User: The target is an HMA domain-containing protein from Mageeibacillus indolicus.

Target sequence: MSLFGIKPNNNKYEITLHVKGMMCSHCEAMVNKALDVIPGIISHSAAAATGEVRIIAGEVLSEEMLAGAVTGLGYQLIDYQIRKL

Starting minibinder: SSSIERFLDRAERKLRGLSGSEKLKIAMAAFIILFSMAKRLDRETIERFVERIKRILVRQGFSRREAEEILRRAIDIVFRN

Predicted complex (target, then binder):
């Protein structure tokens, strides 16, 4: 499944990120807005209190891409974990 | 190509209504996402993305010089280590 326009049929992945620098609810909103542009994400949430971002996606989203996106917002990706659901 | 256009349309919609600093951050993140996914495309296709992205940024209120700088920074992040 390509991120550019093809929905997966049955594949779901849980991606958990830990992000340094996300300190407030405004920061949560910025992370959520950036994730909204990624095709293939089914749901996502960001929690500034823990620095945790959880993503449910229909395909694998690479650590490199997500680290870059977080860097573009001004934050730093510390950890990336993925598991197939 | 229509998948890339849909991505760019989505990015443009997310930029509307944001403050200037928020637009910069979301634009940076969106274009890093795009270039990360497009790393294996040929140079002509990448340059077509660049021109489309410049037009989006100018419509969002950035000068052409600002748009070029945003693009340079996004590319540097993706293609440097």
């Amino acid at each position: 499944m390509s991120l550019f326009g093809i929905k997966p049929n049955n594949n779901k992945y849980e991606i958990t990120l830990h992000v340094k620098g996300m300190m407030c609810s405004h920061c949560e909103a910025m992370v959520n807005k950036a994730l909204d542009v990624i095709p293939g994400i089914i749901s996502h949430s960001a929690a500034a209190a823990t620095g945790e971002v959880r993503i449910i996606a229909g395909e694998v989203l690479s650590e490199e891409m997500l680290a870059g996106a977080v860097t573009g917002l001004g934050y730093q990706l510390i950890d990336y974990q993925i598991r197939k659901l | 190509s229509s998948s890339i256009e849909r991505f760019l349309d989505r990015a443009e919609r997310k930029l509307r209504g944001l403050s200037g600093s928020e637009k910069l951050k979301i634009a940076m993140a969106a274009f890093i996402i795009l270039f990360s996914m497009a790393k294996r495309l040929d140079r002509e296709t990448i340059e077509r993305f660049v021109e489309r992205i410049k037009r989006i940024l100018v419509r969002q209120g950035f000068s052409r010089r600002e748009a070029e700088e945003i693009l340079r920074r996004a590319i540097d992040i993706v293609f440097r280590n």

Expert: All structures and binding changes described here are computed predictions, unconfirmed by measurement.

User: What does Ile4Gln do to the binder?

Expert: Predicted affinity falls sharply. Ile4, in the binder's first helix, rests against target Phe4, whereas glutamine makes no lasting contact. That aromatic ring probably prefers a hydrophobic partner. The starting design remains the parent, the one each new variant is built on.

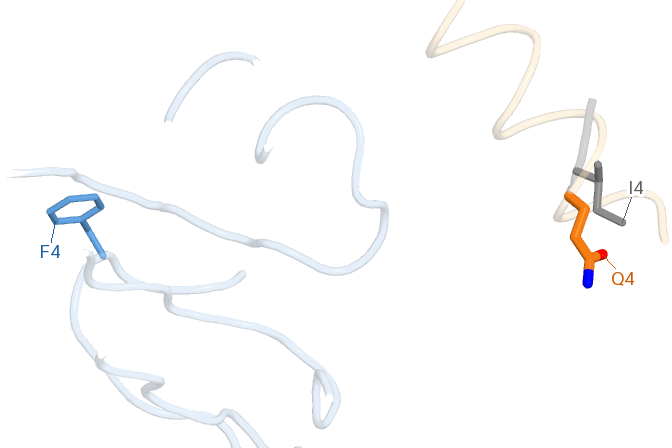
Ile4Gln beside target Phe4, with the old side chain gray, the new one orange and the target blue. These views use one predicted model apiece and draw its polar contacts as dashes; the text follows the consensus of the predictions, so the two can differ.

User: What about Phe7Lys/Ile33Trp?

Expert: The modelled interaction gets much weaker. In the parent, Phe7 covers target Val37 and Pro39, and Ile33 in helix 2 meets target Ile38, Met65 and Ala69. The variant cannot be placed reliably. Added charge, added bulk or both may disrupt this nonpolar patch.

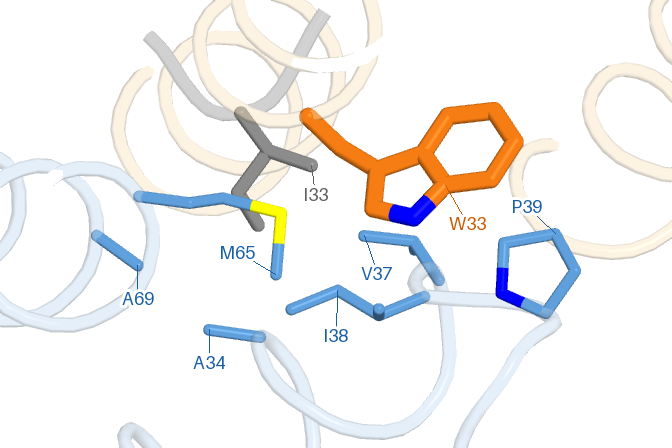
Ile33Trp with target Ile38, Met65 and Ala69.

User: And Ile77Thr?

Expert: Predicted affinity is about unchanged, so the parent stays. Threonine gives up the contact between binder helix 4 and target Thr71, suggesting that it contributes little.

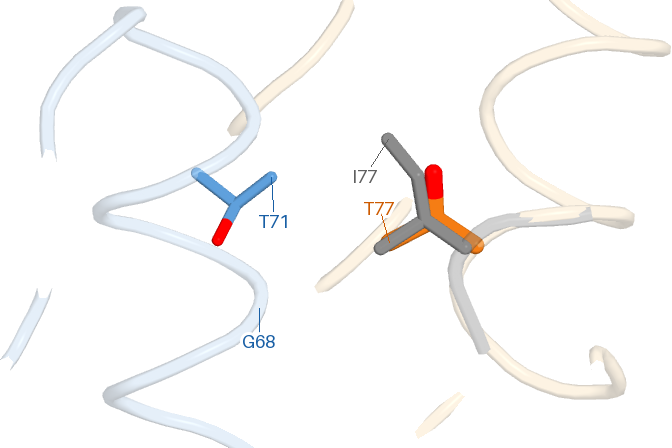
Ile77Thr near target Gly68 and Thr71.

User: How does Leu18Met/Ser36Asn fare?

Expert: Predicted affinity falls steeply. Binder loop residue 18 still touches target Lys33, and binder residue 36 still touches target Met65. Binder Met37 loses its contact with that methionine, while binder Glu22 gains a salt bridge to the lysine. These shifts do not clearly explain the drop or single out either mutation.

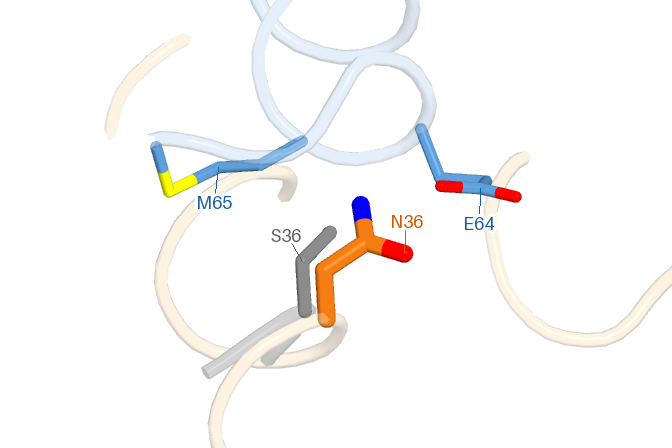
Ser36Asn beside target Glu64 and Met65.

User: What happens with Ala29Arg?

Expert: The modelled interaction becomes far weaker. Binder Ala29 in helix 2 sits against target Ala69 and Leu73, and with arginine no dependable binding arrangement emerges. A long, charged side chain probably cannot fit this hydrophobic spot.

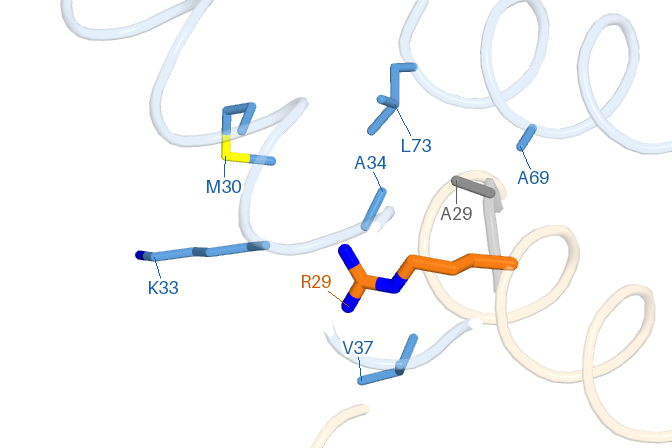
Ala29Arg among target Ala34, Ala69 and Leu73.

User: And Arg10Gln/Met28Thr?

Expert: Predicted affinity falls. Binder Gln10 keeps arginine's contact with target Val37, reaches target Pro39 and hydrogen-bonds to the target backbone at Asp36 and Val37. However, binder Thr28 only grazes target Gly72, where methionine lay, and binder Lys14 loses its salt bridge to target Asp36. The losses may outweigh the gains.

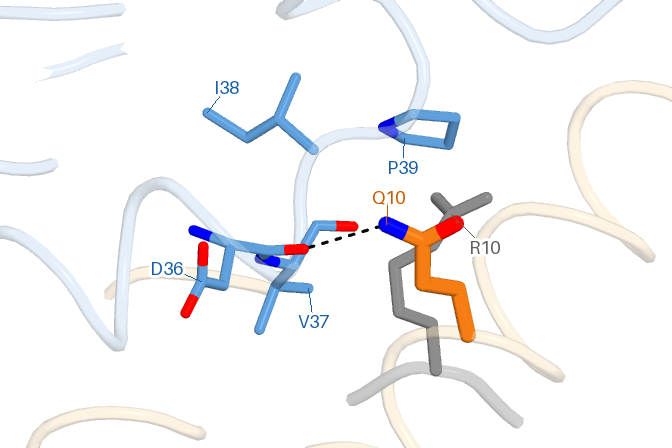
Arg10Gln with target Asp36, Val37 and Pro39.

User: What does Ala11Gln/Ile32Val do?

Expert: It makes the modelled interaction much weaker. The parent's Ala11 brushes target Val37, and its Ile32 lies over target Gly68. The variant has no trustworthy placement, so contacts cannot show whether the polar glutamine or the shorter valine is responsible.

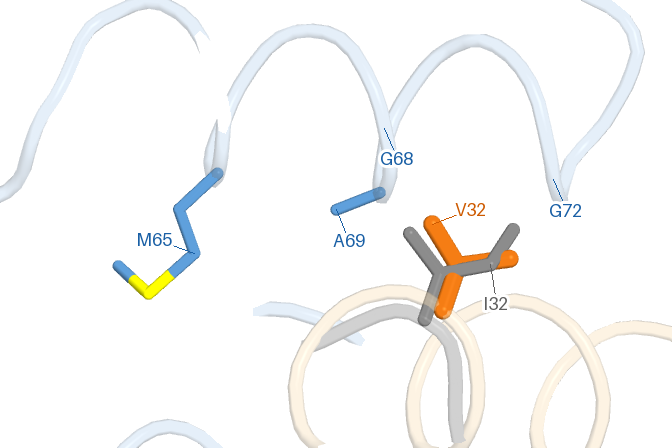
Ile32Val near target Gly68, Ala69 and Gly72.

User: What about Ala11Val?

Expert: Predicted affinity rises, and this variant becomes the parent. Alanine in binder helix 1 hardly reached target Val37, but valine settles against it. Its extra methyl groups probably fill a small hydrophobic gap without burying a polar group.

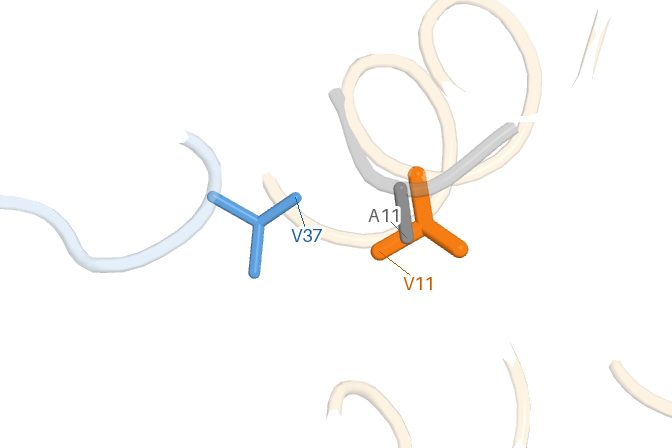
Ala11Val beside target Val37.

User: How does Arg10Lys/Lys25Ile compare?

Expert: Predicted affinity falls far below the new parent's. There, binder Arg10 only skims target Asp36, Val37 and Pro39, while binder Lys25 lies along target Met30 and Leu73. The variant's position is uncertain. Branched isoleucine may lack lysine's reach, but its effect is not isolated.

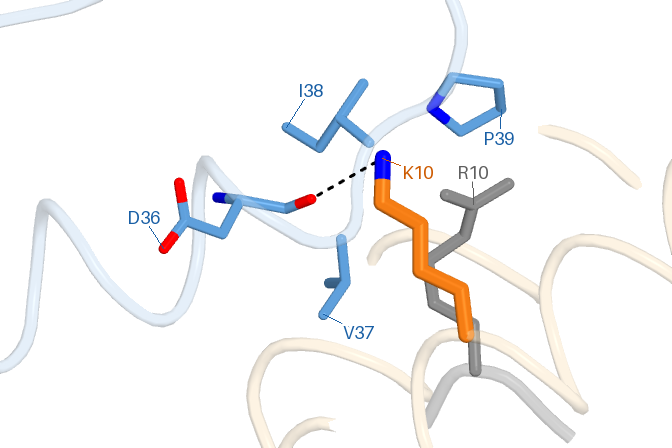
Arg10Lys near target Asp36, Val37 and Pro39.

User: And Ser3Ala?

Expert: The modelled interaction holds about steady, and the parent is kept. Binder Ser3 touches target Phe4 and hydrogen-bonds to its backbone. Alanine does neither, so those contacts appear dispensable.

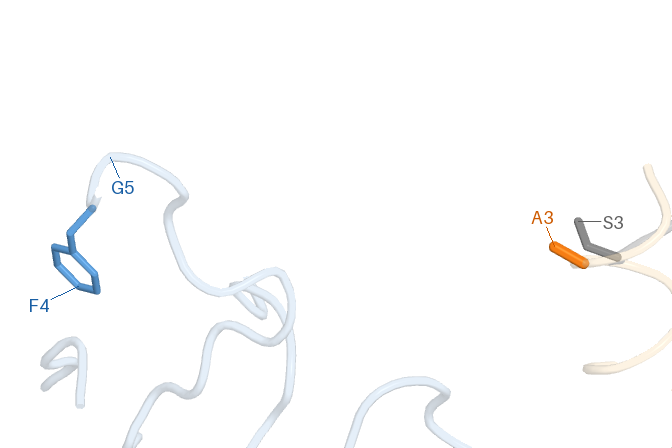
Ser3Ala with target Phe4 and Gly5.

User: What comes of Ile4Glu/Ser36Glu?

Expert: The modelled interaction gets weaker. Binder position 4 again loses target Phe4 on becoming polar. Binder Glu36 keeps serine's contact with target Met65 and also meets target Glu64, bringing like charges together. Either could cost something, although the decline is smaller than with Ile4Gln.

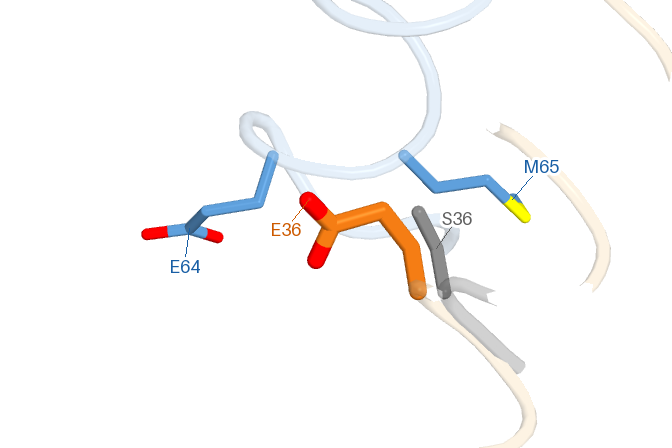
Ser36Glu beside target Glu64 and Met65.

User: What about Ala30Ile?

Expert: There is a large fall in predicted affinity. Isoleucine in binder helix 2 presses on target Val37, which alanine scarcely reached, while binder Ser3 loses target Phe4. The contacts alone do not explain this, though the extra bulk may crowd the interface.

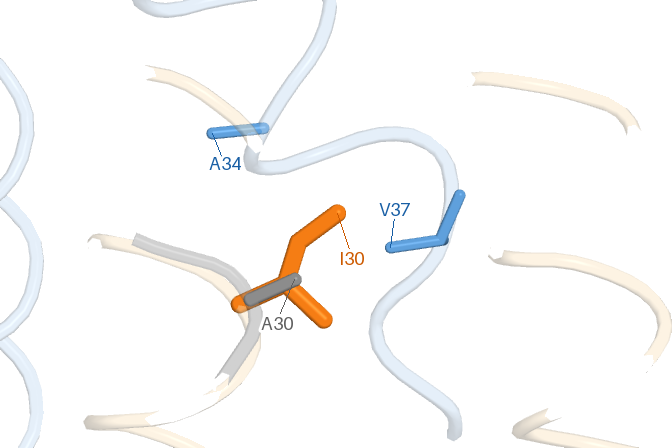
Ala30Ile with target Ala34 and Val37.

User: And Arg6Leu/Glu22Arg?

Expert: Predicted affinity falls. Binder position 6 loses a faint contact with target Phe4, and binder Arg22 touches target His26 and Met30 as glutamate did. Binder Lys14 also slips off target Val37. Reversing a charge near target Lys33 may be unfavorable, but the two mutations' effects cannot be separated.

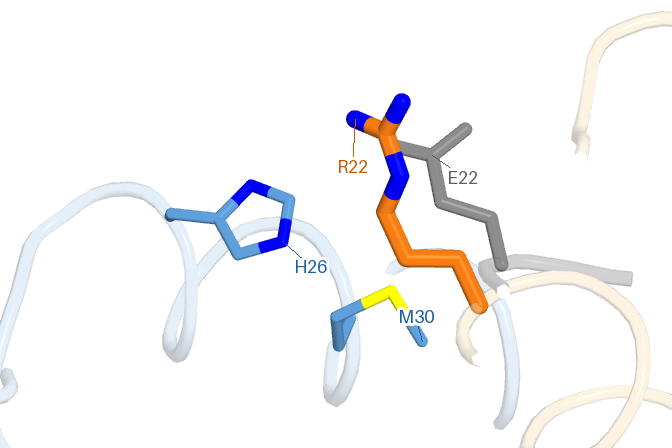
Glu22Arg beside target His26 and Met30.

User: How does Phe7Leu/Ala30Ser do?

Expert: Predicted affinity stays roughly level, and neither mutation is kept. Binder Leu7 retains target Val37 but loses target Pro39. Meanwhile, binder Ser30 and Ile33 close in on that valine, and binder Arg10 hydrogen-bonds to its backbone, perhaps compensating. In this pairing, a small replacement at position 30 is tolerated.

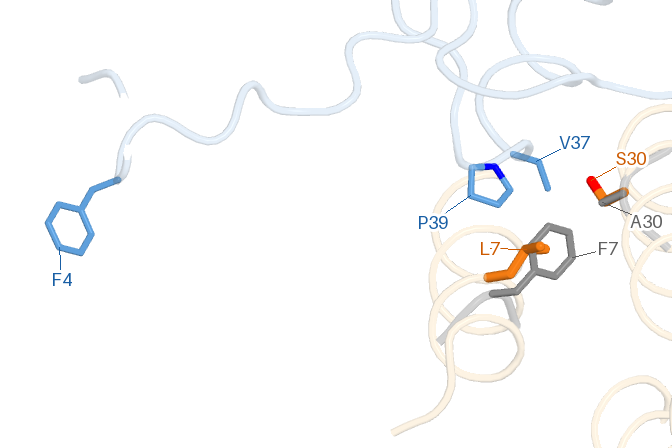
Phe7Leu/Ala30Ser with target Phe4, Val37 and Pro39.

User: What happens with Lys25Arg/Ile32Leu?

Expert: The modelled interaction gets stronger, and both mutations join Ala11Val in the parent. Binder Arg25 keeps lysine's contacts with target Met30 and Leu73, adding hydrogen bonds to the target's Leu73 backbone and Tyr75. Binder Leu32 still covers target Gly68 and now reaches target Thr71. Arginine's combination of a nonpolar stem and several hydrogen-bond donors seems well suited here, though leucine's broader coverage may also contribute.

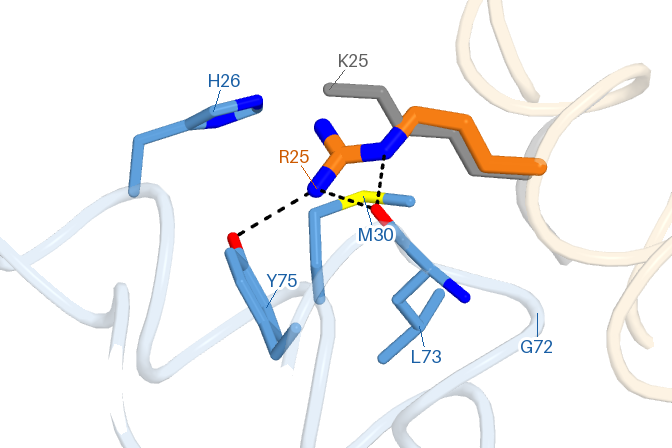
Lys25Arg among target Met30, Leu73 and Tyr75.

User: And Val11Asp/Met37Gly?

Expert: Predicted affinity falls sharply. The parent's Val11 sits against target Val37, and its Met37 lightly touches target Met65. No reliable complex emerges for the variant. Aspartate would put charge on a hydrophobic surface near target Asp36, and glycine could loosen binder helix 2.

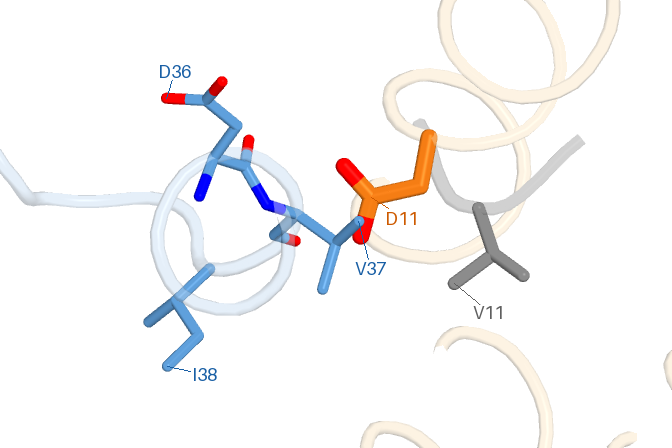
Val11Asp, overlaid on the parent's pose, near target Asp36, Val37 and Ile38.

User: What does Lys14Arg do?

Expert: The modelled interaction gets much weaker. Lys14 in binder helix 1 touches target Lys33, Asp36 and Val37, forming a salt bridge with the aspartate. Arginine loses both that bridge and the contact with target Lys33. Since the charge is unchanged, the site appears to depend on lysine's shape.

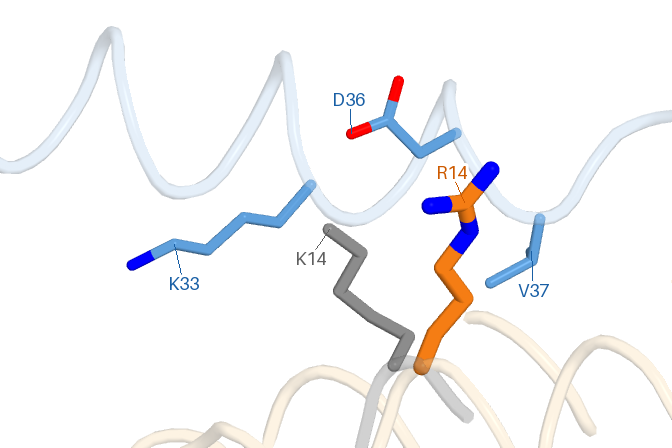
Lys14Arg with target Lys33, Asp36 and Val37.

User: What about Phe7Trp/Ile33Glu?

Expert: Predicted affinity falls a long way. The parent's Phe7 meets target Val37 and Pro39, and its Ile33 meets target Ile38 and Ala69, but the variant has no convincing placement. Burying glutamate is probably costly, and tryptophan may be too large.

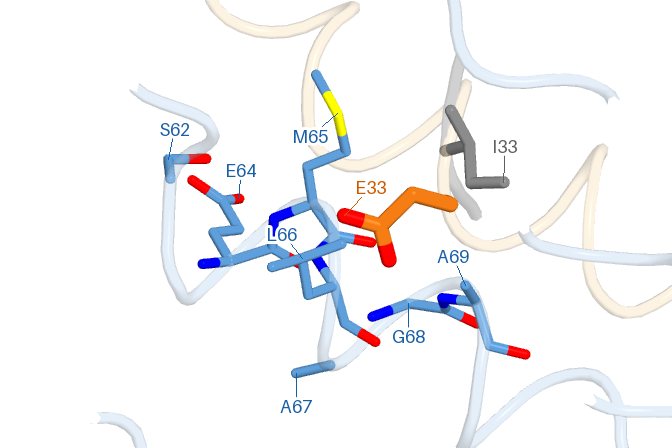
Ile33Glu, overlaid on the parent's pose, near target Met65, Gly68 and Ala69.

User: And Ser36Ala/Phe79Leu?

Expert: Predicted affinity rises, and both mutations are carried forward. Binder Ala36 touches target Glu64 and Met65 just as serine does in the parent, and binder position 79 in helix 4 has no stable target contact before or after. The contacts therefore leave the gain unexplained. Alanine may stabilize helix 2, or leucine may improve the binder's internal packing.

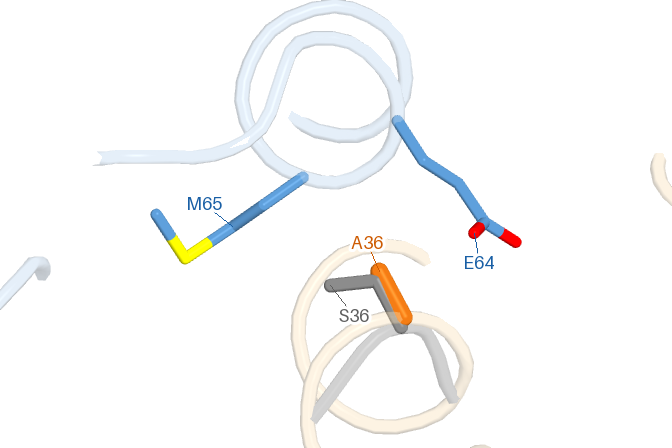
Ser36Ala beside target Glu64 and Met65.

User: Which design comes out best overall?

Expert: The one carrying Ala11Val/Lys25Arg/Ile32Leu/Ser36Ala/Phe79Leu. Its predicted affinity is far above the starting design's, and its interface is modelled with confidence.

Final sequence: SSSIERFLDRVERKLRGLSGSEKLRIAMAAFLILFAMAKRLDRETIERFVERIKRILVRQGFSRREAEEILRRAIDIVLRN

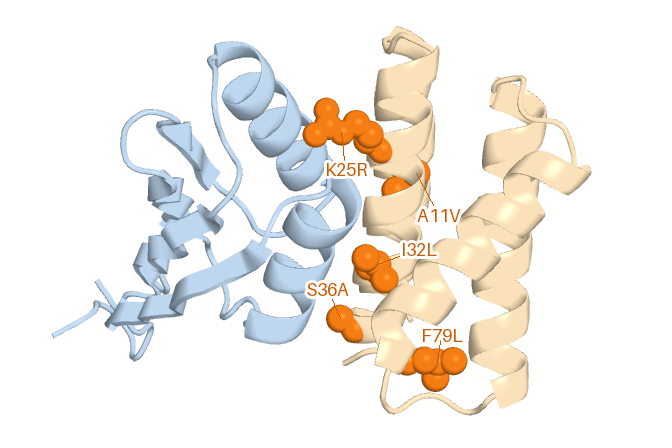
The final complex, with the target pale blue, the binder pale orange and side chains that differ from the start as orange spheres.

User: What does this target want from a binder?

Expert: The predictions favor a closely fitted hydrophobic face on two helices. On binder helix 1, Phe7 covers target Val37 and Pro39, and Val11 against target Val37 is the only gain traced to a single mutation. On binder helix 2, Ile26, Leu32 and Ile33 cover a target surface including Met30, Ala34, Ile38, Met65 and Gly68. Binder positions 29 and 30 appear to need small side chains, and alanine suits position 36, though that evidence comes from paired mutations.

Around this face, the predictions favor specific polar partners: binder Lys14 for target Asp36 and, probably, binder Arg25 for the target's Leu73 backbone and Tyr75. Binder Glu22 and Lys39 add salt bridges to target Lys33 and Glu64, respectively.

In the binder, the predictions argue against bulk at 29 or 30, arginine at 14 and polar replacements for Ile4, even though its contact with target Phe4 is absent from the final interface. Less directly, paired mutations suggest avoiding charge at binder positions 7, 11 and 33, and tryptophan at 7 or 33.